User: My starting design is a nanobody against the bacterial ribosomal silencing factor RsfS.

Target: MNSSKLSKFIAKSMDGKKAENIIIINLKKIKNSVTDYFVLATGNSNIHIESIANGIEYDVFKKFNEKPWNKEGVNNSEWVLIDFINVVAHIFNPDTRETYNLEKLWGDGDLINNNNEKK

Starting design: EVQLVESGGGLVQPGGSLTLSCAASGSSISDYIMAWYRQAPGKKRELVAGIINESRPVYMDSVKGRFTISRDNAKNSVYLQMNSLRAEDTAVYYCAAMPIYRTPRLFDYWGQGTLVTVSS

A model of the two together, with the target as the first chain:
């Protein structure tokens, strides 16, 4: 599976579920990273976060016949992680996203702001 | 799997300086993103500064130019040099270690915190 293609597909799936602030972080340039991409998004309620997460799983399986290696946070909808090995999706509520601030920690310059796709 | 102990907190006047230290044991810090977070009374915990393997340090805008994060892999320690301290820097400061893998260990390891109070 091409990880760049998967990351963009996941971002589109998130956008289709009205996720906010969708960002792709390219991790390939970071030594010791064991995954190629993070895809980050914000959901505005527990139900919305679950809908985004379920949408990703459904869409990826439908398109690529791929299931996630692991999922975390399904019982706590403040932060859901879906691990497809070479791409990891992160769906946060707004407060949790601000607290952990993964886009700041993982650096500048390799961020792809998916919100511009609507223009 | 990694244990973190912060030190260096205390009472300091506005404009003063402090150096926080975070001693790690149990694992090498080279396998982790190392970061400092802080939590002021009544506020949520927030990132202050971070340093990942071989990347340049990152800082929140509120501390950029005043704080410096560094690490010493030989001593398995991380430091936060805090200069030009302000009242709003008053918080408990936490050292955090976050694995650099695709598993959900992004924030599994935290120290117990060290209090920094900036007051006249």

How does it sit?

Reply: All structures and binding outcomes here are predictions, with no measurements behind them. Numbering runs sequentially along each chain, not by an antibody scheme.

The binder's framework contributes directly: Y37 and W110 meet target Y100, L47 lies against target L105, and K44 forms salt bridges with target D95 and E98. CDR1's I33 and CDR2's I52 touch target W106. In CDR3, R102 pairs with target D83 and L106 rests on target W79.

User: What would you expect I33A+M98F to do to binding?

Reply: Probably strengthen it. In CDR1, A33 still touches target W106. In CDR3, M98 only grazes target L105, whereas F98 sits against both Y100 and L105. The ring plausibly fills this hydrophobic patch better, though neither substitution is tested alone. Both carry forward.

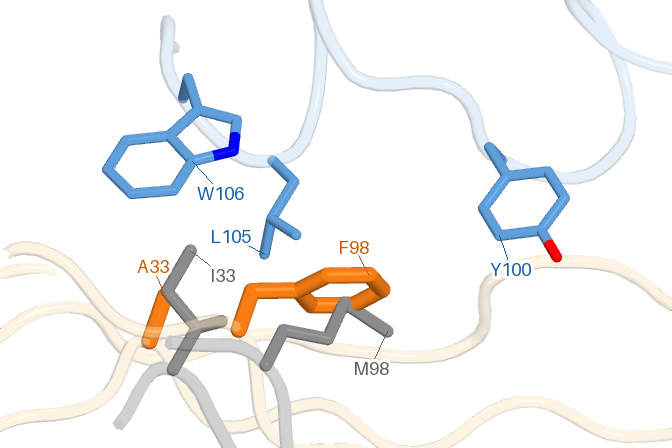
I33A+M98F beside target Y100, L105 and W106, with old side chains gray, new ones orange and target residues blue. Only one of the repeated predictions is pictured each time, with dashes for its possible hydrogen bonds; the text counts only contacts that most of the models share.

User: With F98P, is binding tightened or loosened?

Reply: Loosened, the prediction suggests. Proline keeps target L105 but loses Y100, and the pose shifts, with binder I52 now reaching L105. Losing the aromatic ring and constraining the backbone may both matter. F98 stays.

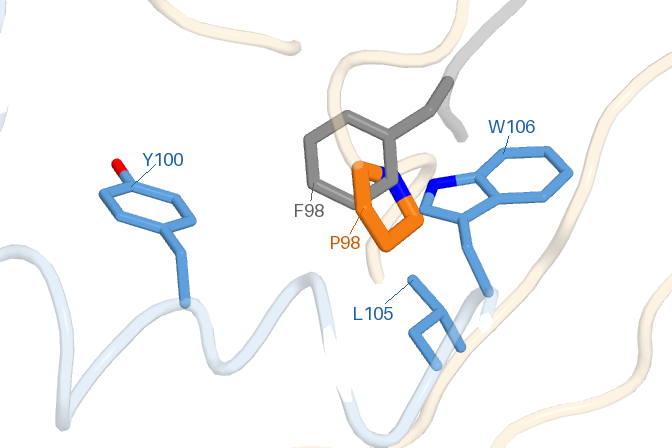
F98P beside target Y100, L105 and W106.

User: Does I100R+F107L+D108A do anything to binding?

Reply: Yes, it is predicted to strengthen it. Within CDR3, I100's backbone hydrogen bond with target V34 gives way to one from R100 to the backbone of target K31. F107 touches target V74, while L107 nestles against E72, W79 and L81. D108 has no steady partner, and A108 brushes target Y100. Binder R45, I52 and F98 also gain contacts. The credit cannot be divided, and this variant becomes the best design so far.

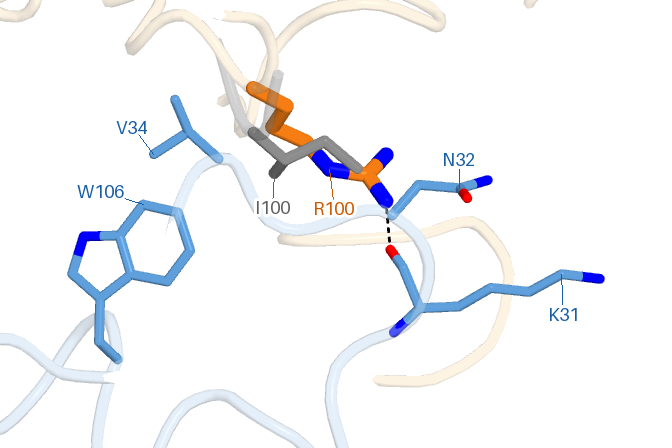
I100R beside target K31, N32, V34 and W106.

User: What is the effect of P104V?

Reply: Negative, as modelled. Valine keeps this CDR3 position's backbone hydrogen bond to target N70 but loses proline's contact with W69. Proline often stacks well on tryptophan, which may explain the preference. P104 stays.

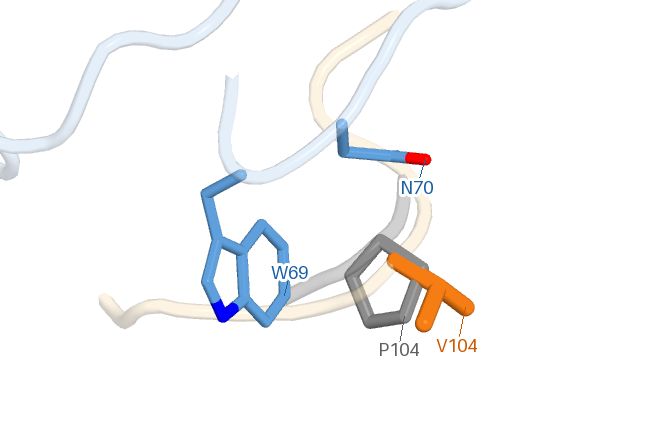
P104V beside target W69 and N70.

User: Does P99F+L107Y leave affinity intact?

Reply: No, predicted affinity drops. Binder position 99 only skims target V34 either way. Y107 keeps leucine's partners, adding target G73 and a hydrogen bond to W79's backbone. However, binder R100 and R102 lose hydrogen bonds to target K31 and V34, and I52 leaves target L105. The added bulk may displace the loop, and neither substitution is kept.

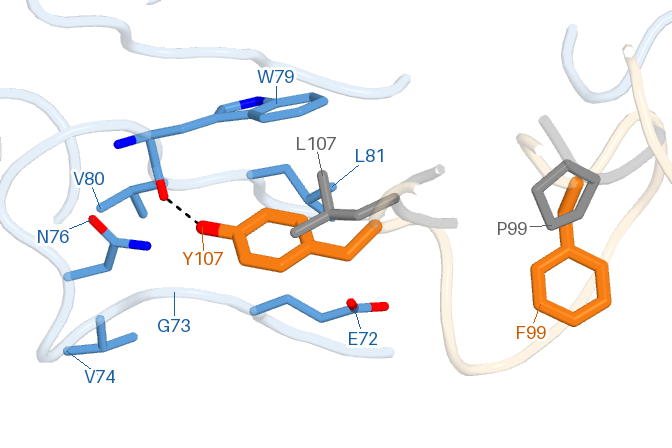
P99F+L107Y with target E72, G73, W79 and L81.

User: What should I expect from G50L+R56Y+L106V?

Reply: Much weaker predicted binding, so it is dropped. Beforehand, CDR2's G50 lies just within reach of target L105, R56 forms a salt bridge with target D108, and CDR3's L106 contacts target V34, L81 and V88. The variant cannot be placed reliably, so there are no new contacts to explain the result.

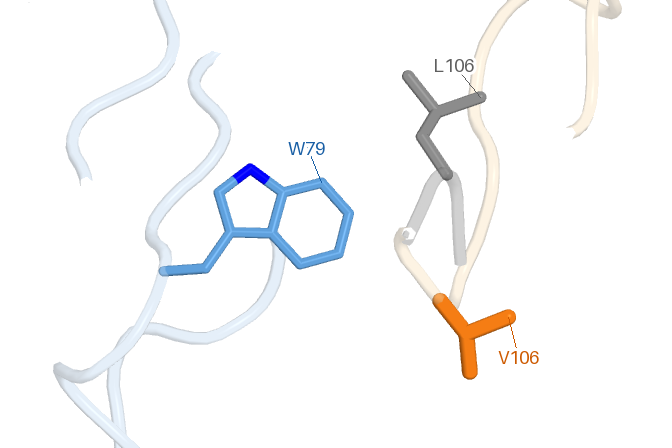
L106V near target W79, with the old binder laid onto the new pose.

User: Does N53D+V58T+P104V tighten or loosen binding?

Reply: It loosens it, going by the prediction. In CDR2, position 53 loses its faint touch on target I30, and position 58 trades target L105 for K104. V104 holds neither of proline's partners, target W69 and N70. P104V is already unfavorable alone, so the other substitutions' roles are unclear. None is kept.

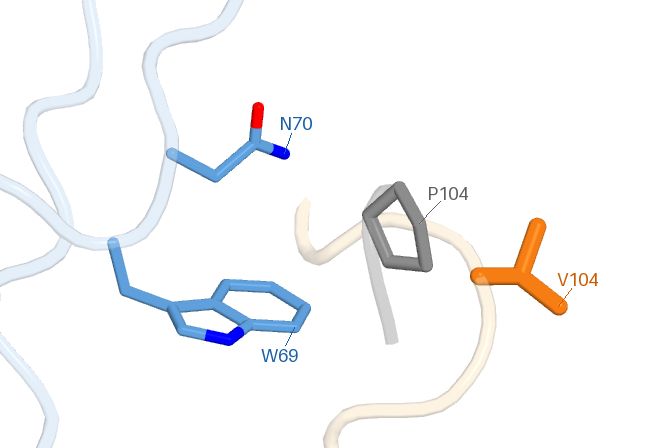
P104V beside target W69 and N70.

User: Does L107M change binding at all?

Reply: Yes, modelled binding strengthens. Methionine keeps leucine's contacts with target E72, W79 and L81 and adds a backbone hydrogen bond to E72. Its flexible, unbranched side chain may let the backbone settle against this target strand. This is now the best design so far.

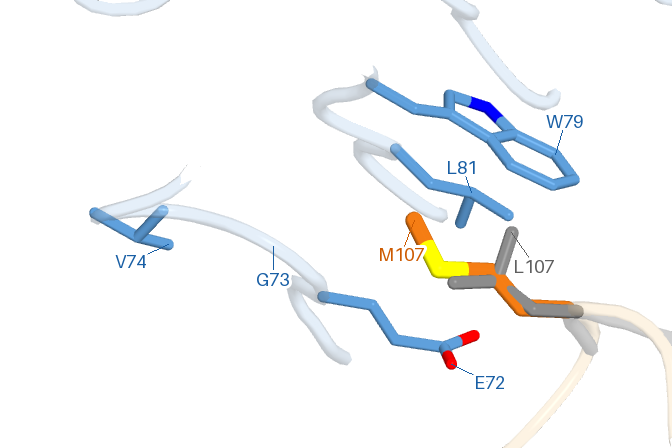
L107M beside target E72, W79 and L81.

User: Briefly, what is the effect of F98L?

Reply: Strongly negative, as computed. Phenylalanine presses against target Y100, L102 and L105, while leucine loses Y100 and scarcely reaches the others. Binder R102 and P104 also lose target W69. Hydrophobicity alone seems insufficient here, and F98 stays.

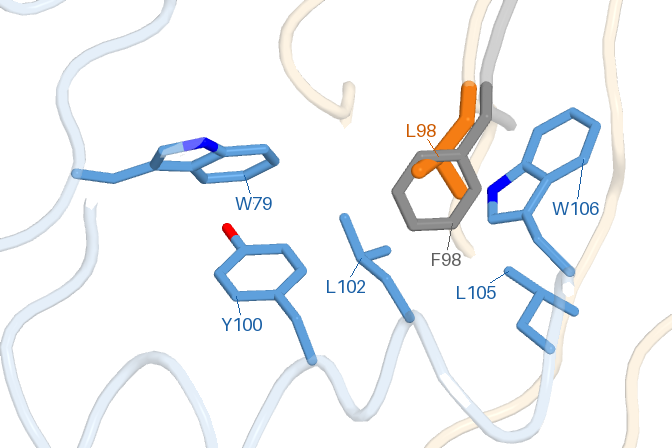
F98L beside target Y100, L102 and L105.

User: Is affinity intact after L106K+M107W?

Reply: No, predicted affinity drops sharply. L106 fills the hydrophobic patch of target V34, L81 and V88 and makes a backbone hydrogen bond to E72, whereas K106 merely grazes E72. W107 takes over that patch, giving up methionine's hold on target E72 and W79. Lysine's charge probably suits the patch poorly, though the effects are not separated. Neither is kept.

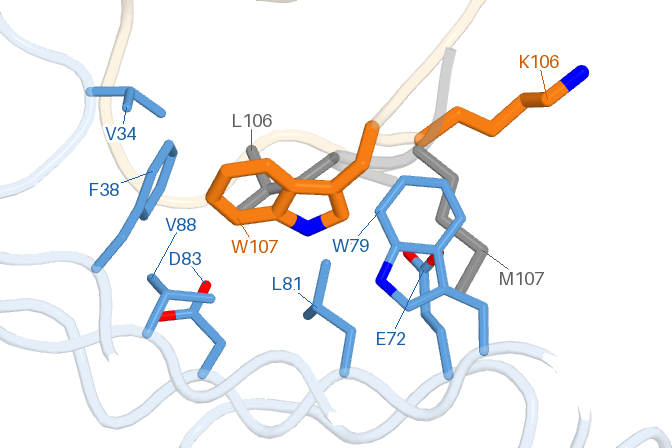
L106K+M107W with target V34, F38, E72, L81 and V88.

User: What would you expect F98T to do?

Reply: Weaken binding greatly, according to the prediction. No dependable pose emerges, so the new contacts are unknown. Small, polar threonine presumably cannot replace the ring against target Y100, L102 and L105. F98 stays.

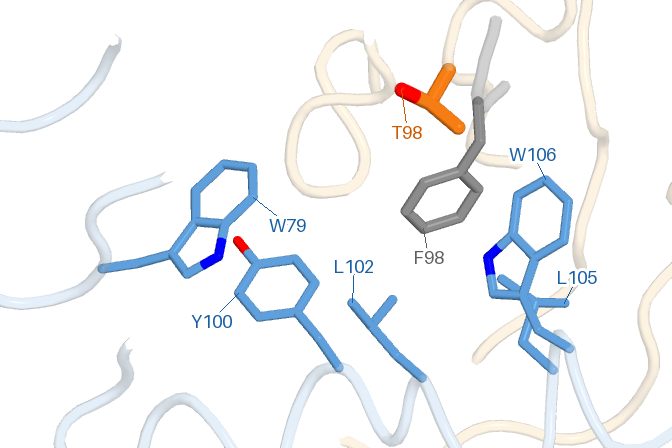
F98T with target Y100, L102 and L105.

User: With Y101R+R105Y+M107L, is binding tighter or looser?

Reply: Far looser, as modelled. CDR3 positions 101 and 105 remain only lightly in touch with target V34 and E72, respectively. L107 adds target V74 but lacks methionine's backbone hydrogen bond to E72, while binder P104 and L106 lose target W69 and V88. Reversing L107M probably contributes, and the variant is set aside.

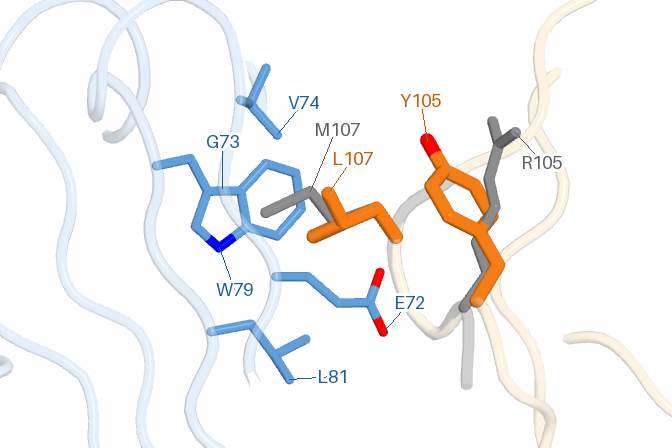
R105Y+M107L beside target E72, V74, W79 and L81.

User: Does I52K do anything to binding?

Reply: Yes, it greatly weakens predicted binding. This CDR2 isoleucine lies among target I30, L105 and W106. Lysine keeps W106 and gains a salt bridge with target D108 and a hydrogen bond to L105's backbone, but loses the packing against I30 and L105. CDR3 also loses target W69. The polar gains apparently cannot repay the lost hydrophobic fit, so I52 stays.

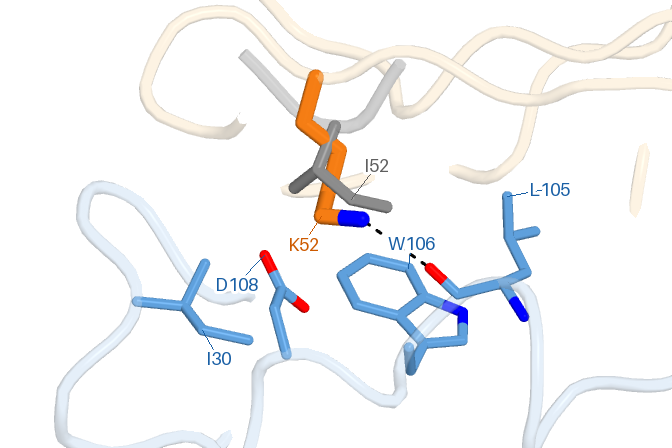
I52K beside target I30, L105, W106 and D108.

User: In short, what is the effect of R105G?

Reply: Strongly negative in the prediction. Arginine hardly meets target E72, and glycine gains a backbone hydrogen bond to it. Yet binder M107 loses its own bond to E72, R45 loses its bond to target T99, and L106 leaves target V34. Glycine's flexibility may let the loop rearrange. R105 stays.

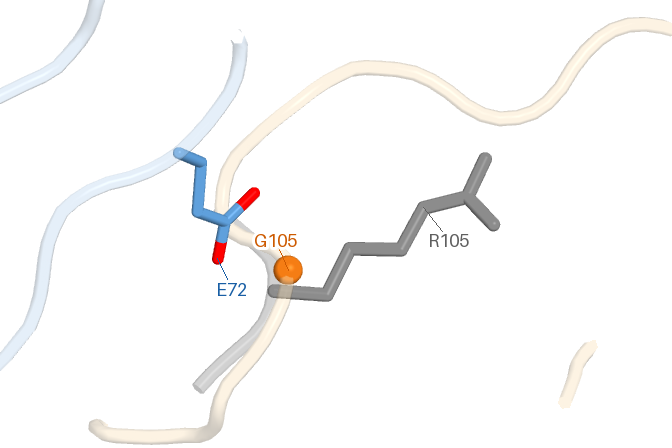
R105G beside target E72.

User: Does F98H+R105K+A108K leave affinity intact?

Reply: No, computed affinity falls steeply. H98 touches target W106 instead of Y100, L102 and L105. K105, like arginine, only brushes target E72, while K108 meets target Y100 more fully than alanine does. Binder L106 loses target V34 and V88. Polar histidine is a likely contributor, given the other variants at 98, but is not isolated. None is kept.

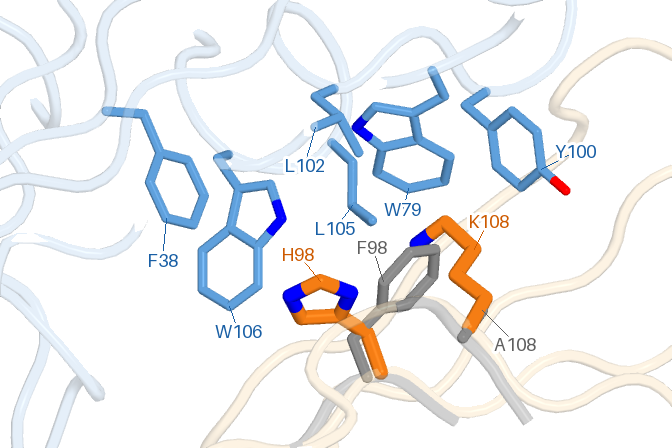
F98H+A108K with target Y100, L102, L105 and W106.

User: What do you expect R56N+Y101R+M107L to do?

Reply: The expectation is much weaker binding. Position 56 loses a marginal contact with target D108, and position 101 still skims target V34. L107 again lacks the backbone hydrogen bond to target E72, and binder P104 and L106 again lose target W69 and V88. That repetition suggests the shared Y101R+M107L matters. This variant is dropped.

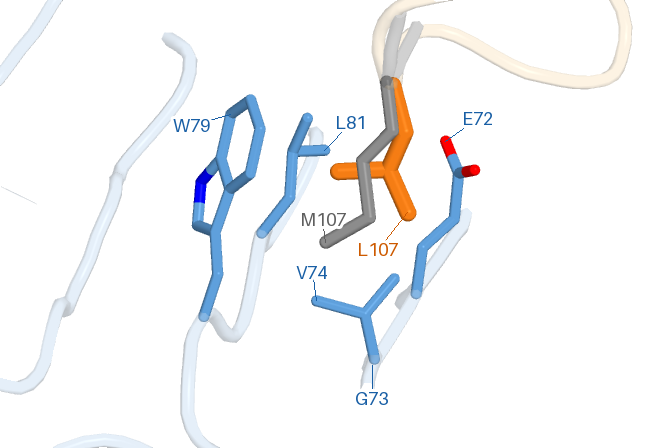
M107L beside target E72, W79 and L81.

User: Which design is best overall, and what does this target want?

Reply: The best carries I33A+M98F+I100R+F107M+D108A. It is predicted to bind far better than the start, with a confidently modelled interface.

Final design: EVQLVESGGGLVQPGGSLTLSCAASGSSISDYAMAWYRQAPGKKRELVAGIINESRPVYMDSVKGRFTISRDNAKNSVYLQMNSLRAEDTAVYYCAAFPRYRTPRLMAYWGQGTLVTVSS

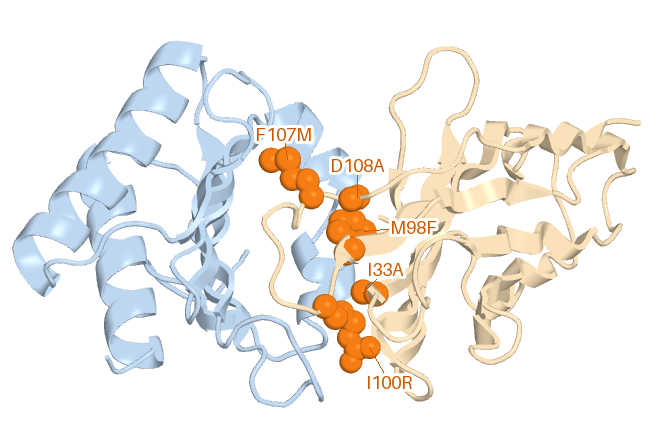
The final complex, with the target pale blue, the binder pale orange and side chains that differ from the start as orange spheres.

The predictions favor closely fitted hydrophobic side chains on the binder: phenylalanine at 98 against target Y100, L102 and L105; isoleucine at 52 against target I30, L105 and W106; leucine at 106 against target V34, L81 and V88; and methionine at 107 against target W79 and L81.

They also favor a CDR3 that keeps its backbone hydrogen bonds to target N70 and E72, with proline at 104 against target W69. Binder R102's salt bridge and the framework contacts of Y37, K44, L47 and W110 persist, although no substitution tests them.

The predictions argue against smaller or polar residues at 98, lysine in the hydrophobic site at 52, valine at 104 and glycine at 105. Charge at 106 and large aromatics at 107 also look unfavorable, though they are seen only in combinations. A new hydrogen bond or salt bridge appears to be worth little when it costs the surrounding fit.